The target is an outer membrane or secreted lipoprotein from Planctomycetota.

Target sequence: MDRRELFGALTALGAVPVCGAVAEASTRADHGAKGEGPMSAPHFHFCGIHMAKNNPKLQFVTQHYCAAHTGGAEGDVFQCTLFDGVGKNAKLIGVEYLISDEAYRKLPDTEKKYWHAHTYEVLGGGLIAPGMSPEDEVKFMKVVIKTWGKAWHTWPDPSSPVPTGEPLLIWSLMGDGQADPKVVAQRDKEFKVETDKIREARIKEFGLDVPNVAPPKDMNTIGRQWTNEGKDEPKPKKN

Starting minibinder sequence: MTNKEYAEEFLKKLEKSGTLTDSQIRTIKAMLKFLVKYGDRSLIKLFEKMVERYVKKLKKEKRRRR

This is the structural model for those sequences.
């Protein structure tokens, strides 16, 4: 189907002859729906609370739309587009990739600094799957808890009309007290959930009896770690 | 029946239906492989329902174009 020259000018009046191909060109209605691009396949929807690694007080309710990619060696890559909302006009604010713990362990230390654990983000109730039953959500979280994420927000301040500024390396919540209560309240109100009840249910379901949910000790000893002041730390001192 | 066999049977049905392009089949296959490796039968069935809704939507949109 040819592009109309001056779409505004030629289509302004009913006097323009209507090409039969235009009237019967249902491929135009199917353009995105036929889905020859990567966004056409079904995606899982997750909602999480993202934290900027270098500024932990900067937090976002973030919508993830995720699909698998089989290009990784022993571990497939789960890949997500990130949005500031669920509506058609939501801003695309970033990307996230998930890999297995096995794949993460094979990475060089210089790469590991970009990857955060999902342990507390899942157990603490910060990550949810709207549209799944509670039972299916927990089963999917048993998969996610074993993964590492690499996430960047390329639109660092979504209230800005354009995505100015440096990209933000995103980190997961790592323990009780890190989540901004206002951000949690916003998410809980929006999706009609209670994060504390989700936390209790997940700790019970996963069989982890830990009063302060923390990642397994070995998962956070490599790479850049969050600090209370949002600054990069040198490698941890031994002992 | 293993989860791999379950997912393979679902994929066969999709391929035989002729509704989806090769590219769409490849993308669905990628997700099924992921769920077989890391998930369980319940998650595979959840995705199966998502795919069935997607196929139904495509068929409905094709009928409208006539």
């Amino acid at each position: 189907m040819d592009r109309r020259e001056l779409f505004g000018a030629l289509t302004a009046l009913g006097a323009v002859p209507v090409c039969g191909a235009v009237a019967e060109a249902s491929t135009r209605a199917d353009h995105g729906a036929k889905g020859e691009g990567p966004m056409s396949a079904p995606h899982f929807h997750f909602c999480g609370i993202h934290m900027a690694k270098n500024n932990p007080k900067l937090q976002f309710v973030t919508q993830h739309y995720c699909a698998a990619h089989t290009g990784g060696a022993e571990g497939d890559v789960f890949q997500c587009t990130l949005f500031d909302g669920v509506g058609k006009n939501a801003k695309l604010i970033g990307v996230e990739y998930l890999i297995s713990d096995e794949a993460y362990r094979k990475l060089p230390d210089t790469e590991k600094k970009y990857w955060h654990a999902h342990t507390y983000e899942v157990l603490g109730g910060g990550l949810i799957a709207p549209g799944m039953s509670p039972e299916d959500e927990v089963k999917f979280m048993k998969v996610v808890i074993k993964t590492w994420g690499k996430a960047w927000h390329t639109w660092p301040d979504p209230s800005s009309p354009v995505p100015t500024g440096e990209p933000l390396l995103i980190w997961s919540l790592m323990g009780d007290g890190q989540a901004d209560p206002k951000v949690v309240a916003q998410r809980d109100k929006e999706f009609k959930v209670e994060t504390d009840k989700i936390r209790e249910a997940r700790i019970k379901e996963f069989g982890l009896d830990v009063p302060n949910v923390a990642p397994p000790k070995d998962m956070n000893t490599i790479g850049r770690q969050w600090t209370n002041e949002g600054k990069d730390e040198p490698k941890p001192k031994k002992n | 029946m293993t989860n791999k066999e379950y997912a393979e049977e679902f994929l066969k049905k999709l391929e035989k239906s002729g509704t989806l392009t090769d590219s769409q089949i490849r993308t669905i296959k990628a997700m099924l492989k992921f769920l077989v490796k890391y998930g369980d039968r319940s998650l595979i069935k959840l995705f199966e329902k998502m795919v069935e809704r997607y196929v139904k939507k495509l068929k409905k949109e094709k009928r409208r174009r006539r």

Binding was never measured, so every structure and outcome here is a computed prediction.

How do M31Q and E61R affect complex formation? In the starting binder, M31 on helix 2 rests against target F44, A67, A68 and F78, while E61 on helix 3 has no lasting partner.

Result: Complex formation is predicted to be about the same, so the start remains the current lead. In a shifted pose, Q31 hydrogen-bonds to the backbone of target P42 and A68, and R61 pairs with target E36. These polar gains may offset lost packing against target F44 and F78.

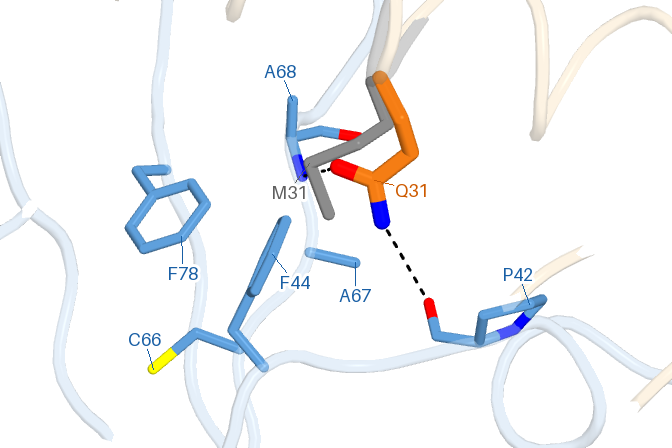
M31Q, with the old side chain gray, the new one orange, and target residues including P42, F44, A68 and F78 blue. Each close-up shows one of several predicted models, with close polar atoms joined by dashes; a bond that most other predictions lack is treated as absent in the text.

Do Y38M and Y54E improve, impair or maintain binding? Binder Y38 touches target S100, while Y54 lies against target S40 and P42 and hydrogen-bonds to the S40 backbone.

Result: They likely impair it. No reliable pose emerges, though losing two aromatic rings could plausibly cost packing.

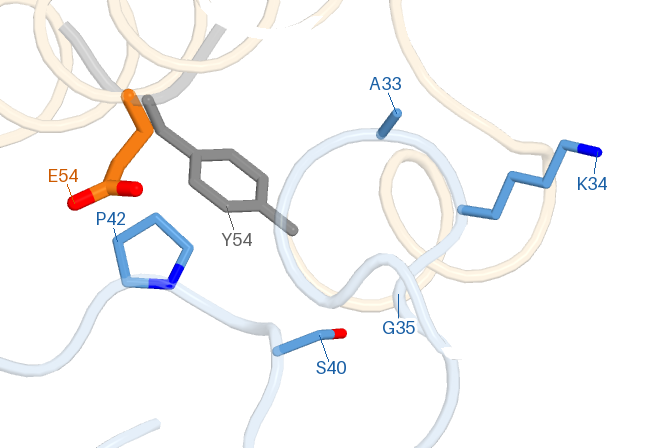
Y54E with target G35, S40 and P42.

What do L43Q and Y54F mean for target engagement? On binder helix 3, L43 contacts target K139 and F140, and Y54 meets target S40 and P42.

Result: Engagement is probably stronger, and both edits enter the current lead. The pose shifts, with Q43 hydrogen-bonding to the target's K139 backbone beside F140 and V143, and F54 lying against target F7, A41 and P42. Binder T21 and Q24 gain hydrogen bonds to the backbone of target G35 and S40, respectively. Adding polar anchors while keeping a ring may explain the gain, but neither edit is tested alone.

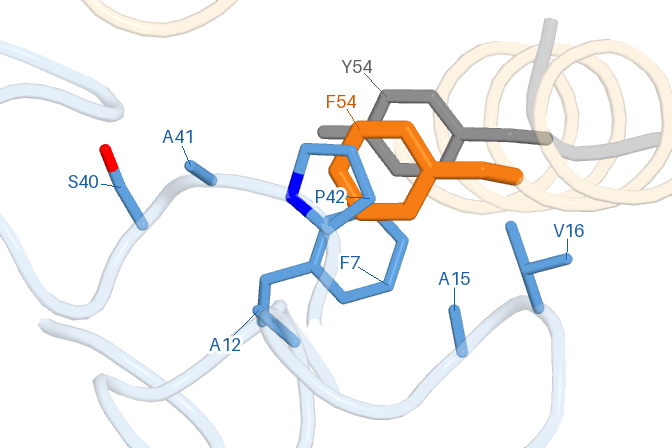
Y54F with target F7, S40, A41 and P42.

Does the T27V, K37R mutant bind more tightly than the current lead? On binder helix 2, T27 touches target A41 and K37 forms a salt bridge with target E102.

Result: No, it is predicted to bind less tightly. The pose moves, yet V27 still meets target A41 and R37 bridges target E74 and E102. These contacts do not explain the decline.

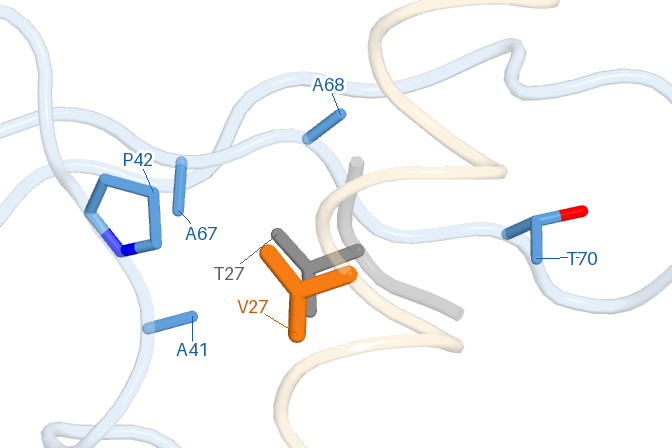
T27V with target A41, P42 and A68.

What happens to complex formation with Q24E and I28L? Binder Q24 hydrogen-bonds to the backbone of target S40, and I28 leans on target P42.

Result: Complex formation is predicted to be strongly disfavoured, with no dependable pose. Glutamate lacks glutamine's hydrogen-bond donor, and leucine branches differently from isoleucine, so either could disturb the fit to this target loop.

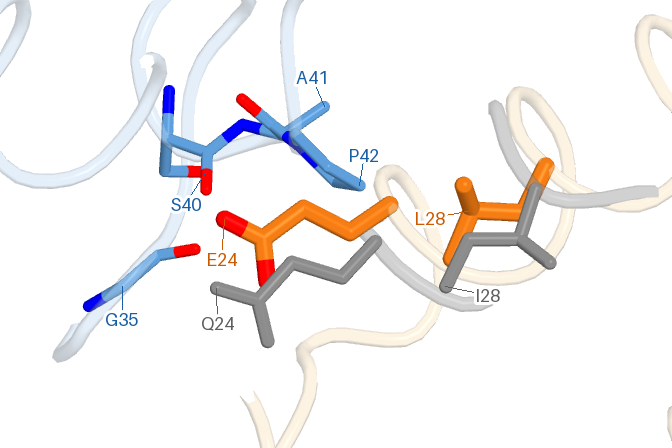
Q24E and I28L laid onto the current lead's pose, with target S40, A41 and P42.

Would T21R and K57W improve, impair or maintain binding? T21, in a binder loop, hydrogen-bonds to the backbone of target G35, and K57 on helix 3 touches target F7.

Result: They likely impair it severely. The binder cannot be placed with confidence; perhaps the larger side chains fit poorly, or the threonine's bond is missed.

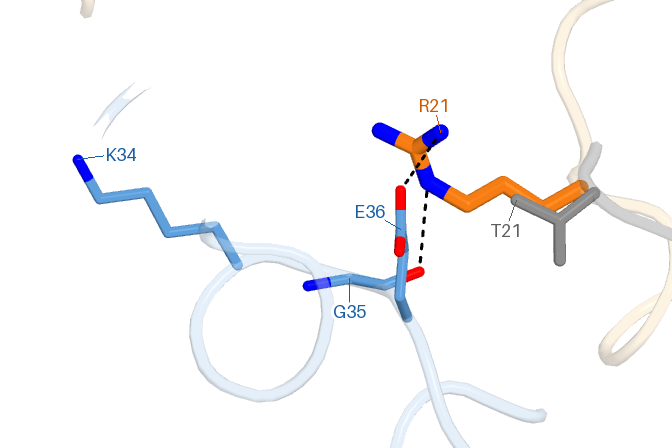
T21R with target K34, G35 and E36.

How does engagement respond to F34K and M50Y? Binder F34 sits against target F78 and V143, and M50 against target F44.

Result: Engagement is probably much weaker, and the pose is unresolved. Lysine would bring charge into a hydrophobic patch, while tyrosine may be too rigid to replace methionine.

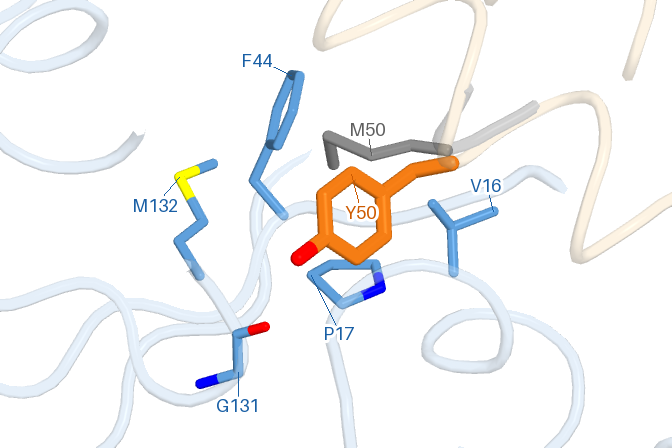
M50Y laid onto the current lead's pose, with target F44, G131 and M132.

Is binding tighter with Q24R and R53K? Binder Q24 bonds to the target's S40 backbone, while R53 on helix 3 makes no persistent contact.

Result: No, looser binding is predicted. K53 stays free, but R24 forms a salt bridge with target E36, and binder T21 switches from target G35 to E36 as the pose shifts. The new pairings may not repay the loss of two backbone hydrogen bonds.

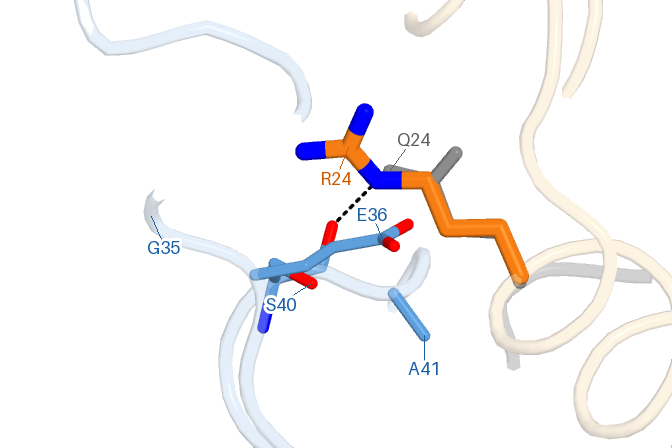
Q24R with target G35, E36 and S40.

Do A30V and K37Y favour or disfavour complex formation? Binder A30 lies against target T70, and K37 pairs with target E102.

Result: The complex is predicted to be heavily disfavoured, and no trustworthy pose is found. Tyrosine cannot keep the salt bridge, and valine may crowd a spot suited to alanine.

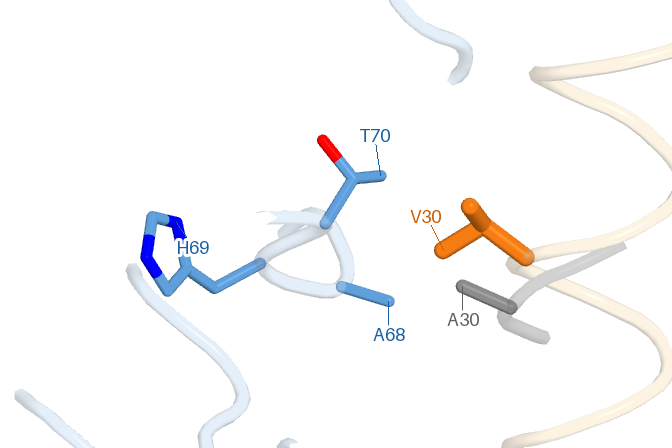
A30V with target A68, H69 and T70.

Is binding improved, impaired or maintained by A30W and F34H? Binder A30 meets target T70, and F34, one turn along, meets target F78 and V143.

Result: It is likely much impaired, with the binder's placement uncertain. Extra bulk at 30 and polarity at 34 are again suspects, though their effects cannot be separated.

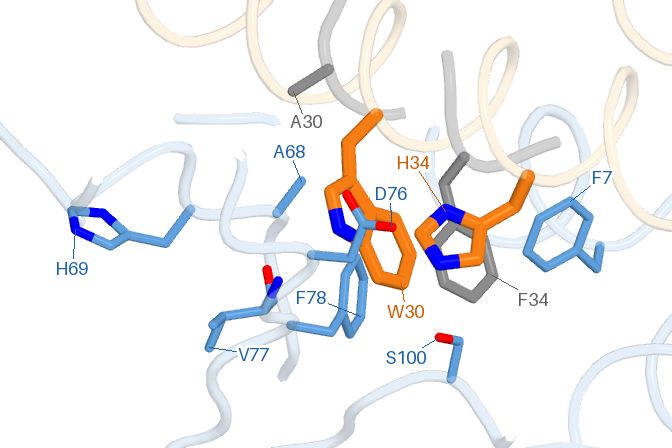
A30W and F34H with target A68, H69, D76 and F78.

What is the consequence of Y38H and L46I for engagement? In the current lead, Y38 hydrogen-bonds to target S100 and E102, while L46 contacts target D136 and F140.

Result: Engagement is probably far stronger, and both edits join the current lead. H38 hydrogen-bonds to target D76 and stays against S100, while I46 adds target M132 to its contacts. Binder K37 gains a salt bridge with target D76, and binder L35 reaches target F140. The smaller ring may suit the acidic patch and isoleucine the hydrophobic one, but the credit belongs to the pair.

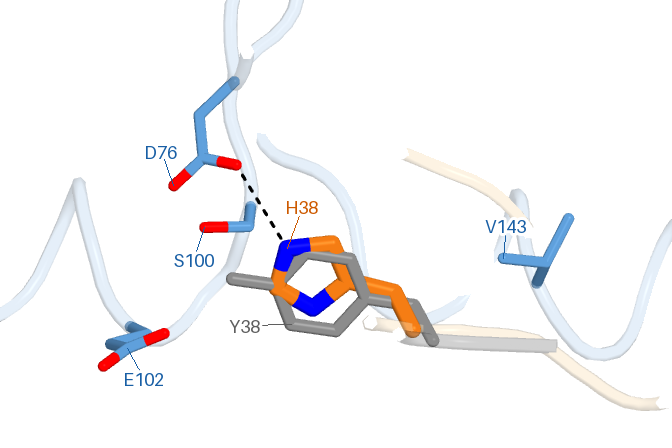
Y38H with target D76, S100 and E102.

Does the R26A, S42E mutant hold the target more tightly than the current lead? Binder R26 only grazes target T70, as S42 does target K139.

Result: No, about as tightly, by prediction, so neither edit is kept. A26 has no stable contact, while E42 lies along target K139 and pairs with K142. A salt bridge exposed to water may add little.

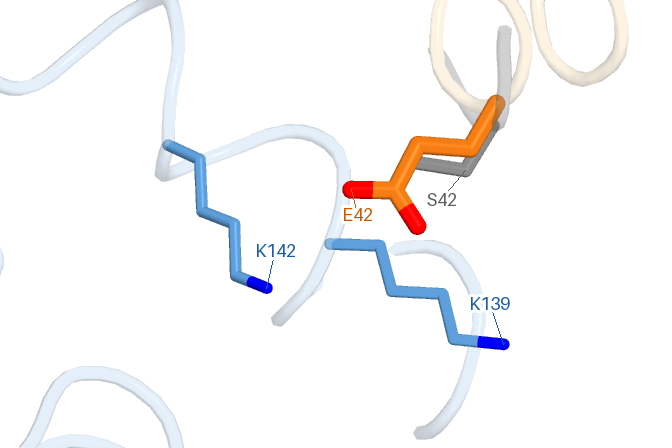
S42E with target K139 and K142.

How does complex formation fare with R26A and M50H? Binder R26 brushes target T70, and M50 now covers target P42, H43 and F44.

Result: It is predicted to be essentially unaffected, and the current lead stands. A26 touches target T70, while H50 stays against target F44 and hydrogen-bonds to the H43 backbone, possibly compensating for reduced packing.

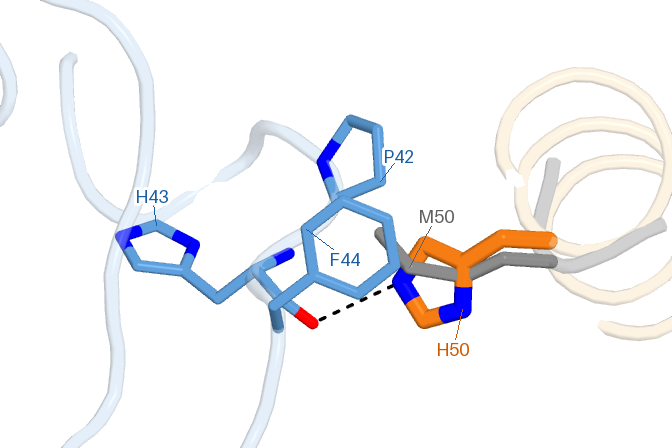
M50H with target P42, H43 and F44.

Should Q24D and F54M improve, impair or maintain binding? Binder Q24 touches target S40 and bonds to its backbone, and F54 rests on target A41 and P42.

Result: They likely impair it. In a shifted pose, both new side chains touch only target P42, and binder T21 loses target G35. Aspartate may be unable to replace the longer amide, and methionine may cover the loop less well than a ring.

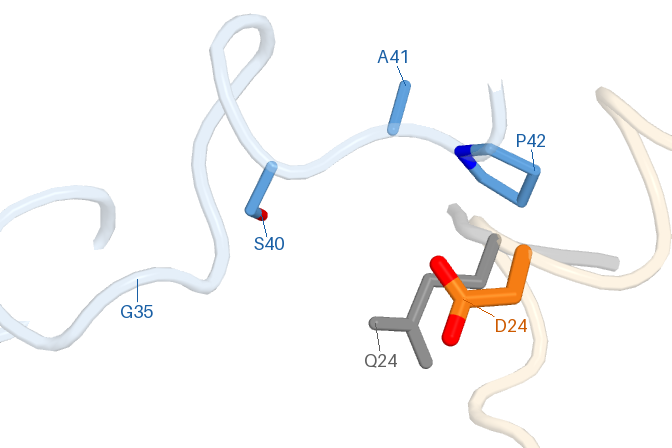
Q24D with target G35, S40 and P42.

What do K45E and M50H do to engagement? On binder helix 3, K45 has no regular partner, while M50 contacts target P42, H43 and F44.

Result: Engagement probably changes little, and neither edit is retained. E45 remains unpaired, and H50 again meets target F44 and the H43 backbone, suggesting that histidine is a workable substitute.

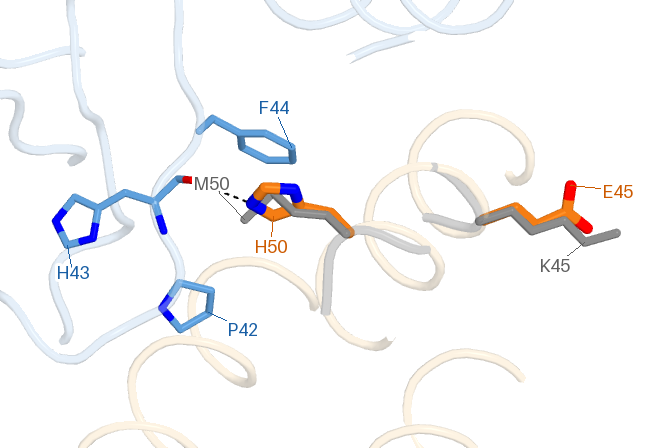
M50H and K45E with target P42, H43 and F44.

Do R26Q and Q43L tighten binding? Binder R26 skims target T70, while Q43 bonds to the target's K139 backbone and contacts F140 and V143.

Result: No, far looser binding is predicted. Q26 makes no lasting contact, and L43 keeps the packing but loses the hydrogen bond. The pose shifts, parting binder T21 from target G35 and binder L35 from target F140. Since both mutants with R26A hold their ground, Q43L is the likelier cause.

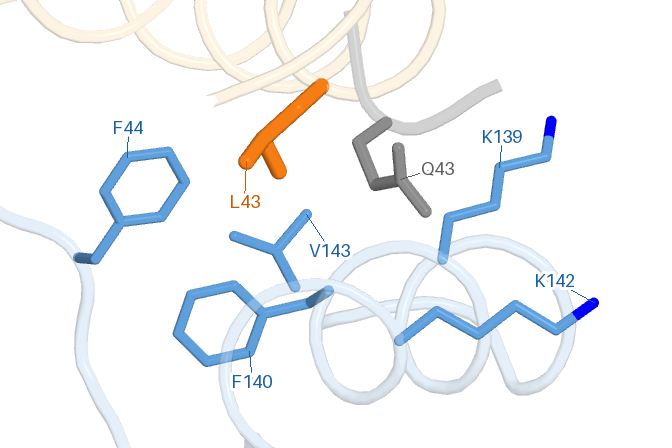
Q43L with target K139, F140 and V143.

How do T27V and S42E influence engagement? Binder T27 sits against target A41, and S42 lightly touches target K139.

Result: There is probably no real change, and the current lead stays. V27 keeps target A41 and E42 pairs with target K142, while binder T21 loses target G35, so gains and losses may cancel. The tolerance of valine here hints that K37R caused the earlier decline, although that was in a different lead.

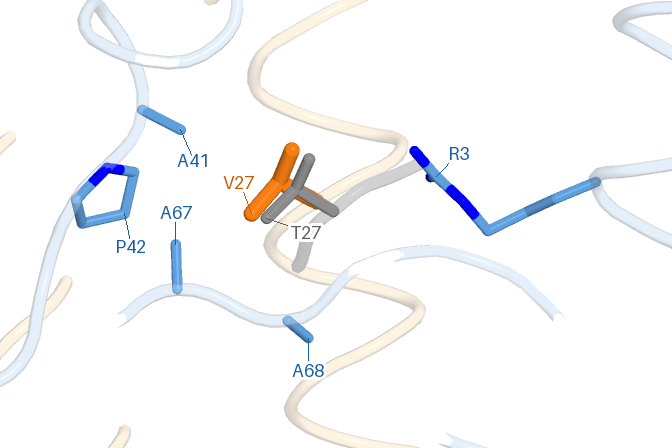
T27V with target A41, P42 and A67.

The best design overall carries Y38H, L43Q, L46I and Y54F. It has a confidently modelled interface and is predicted to bind far better than the start.

Final sequence: MTNKEYAEEFLKKLEKSGTLTDSQIRTIKAMLKFLVKHGDRSQIKIFEKMVERFVKKLKKEKRRRR

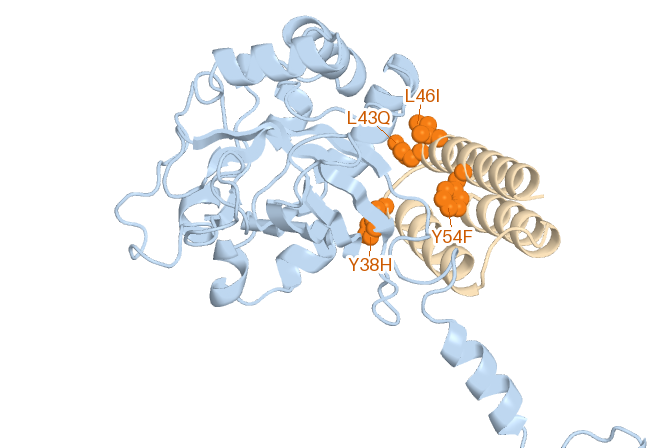
The final complex, with the target pale blue, the binder pale orange and the side chains changed by Y38H, L43Q, L46I and Y54F as orange spheres.

The predictions favour a binder with a hydrophobic centre: M31, F34 and F47 against the target's F44 and F78 patch, L35 and I46 against target F140, and F54 over target A41 and P42. Binder position 50 accepts methionine or histidine. Around this centre, they favour neutral polar side chains that bond to the target backbone, with T21 reaching G35, Q24 reaching S40 and Q43 reaching K139. Binder K37 and H38 suit the target's acidic patch of E74, D76 and E102.

Because the edits come in pairs, the cautions are inferences: avoid charge at binder position 24, bulk at 30, polarity at 34, replacing the lysine at 37, leucine at 43 and losing the ring at 54. Mutants that add salt bridges from binder positions 42 or 61 show no clear predicted benefit.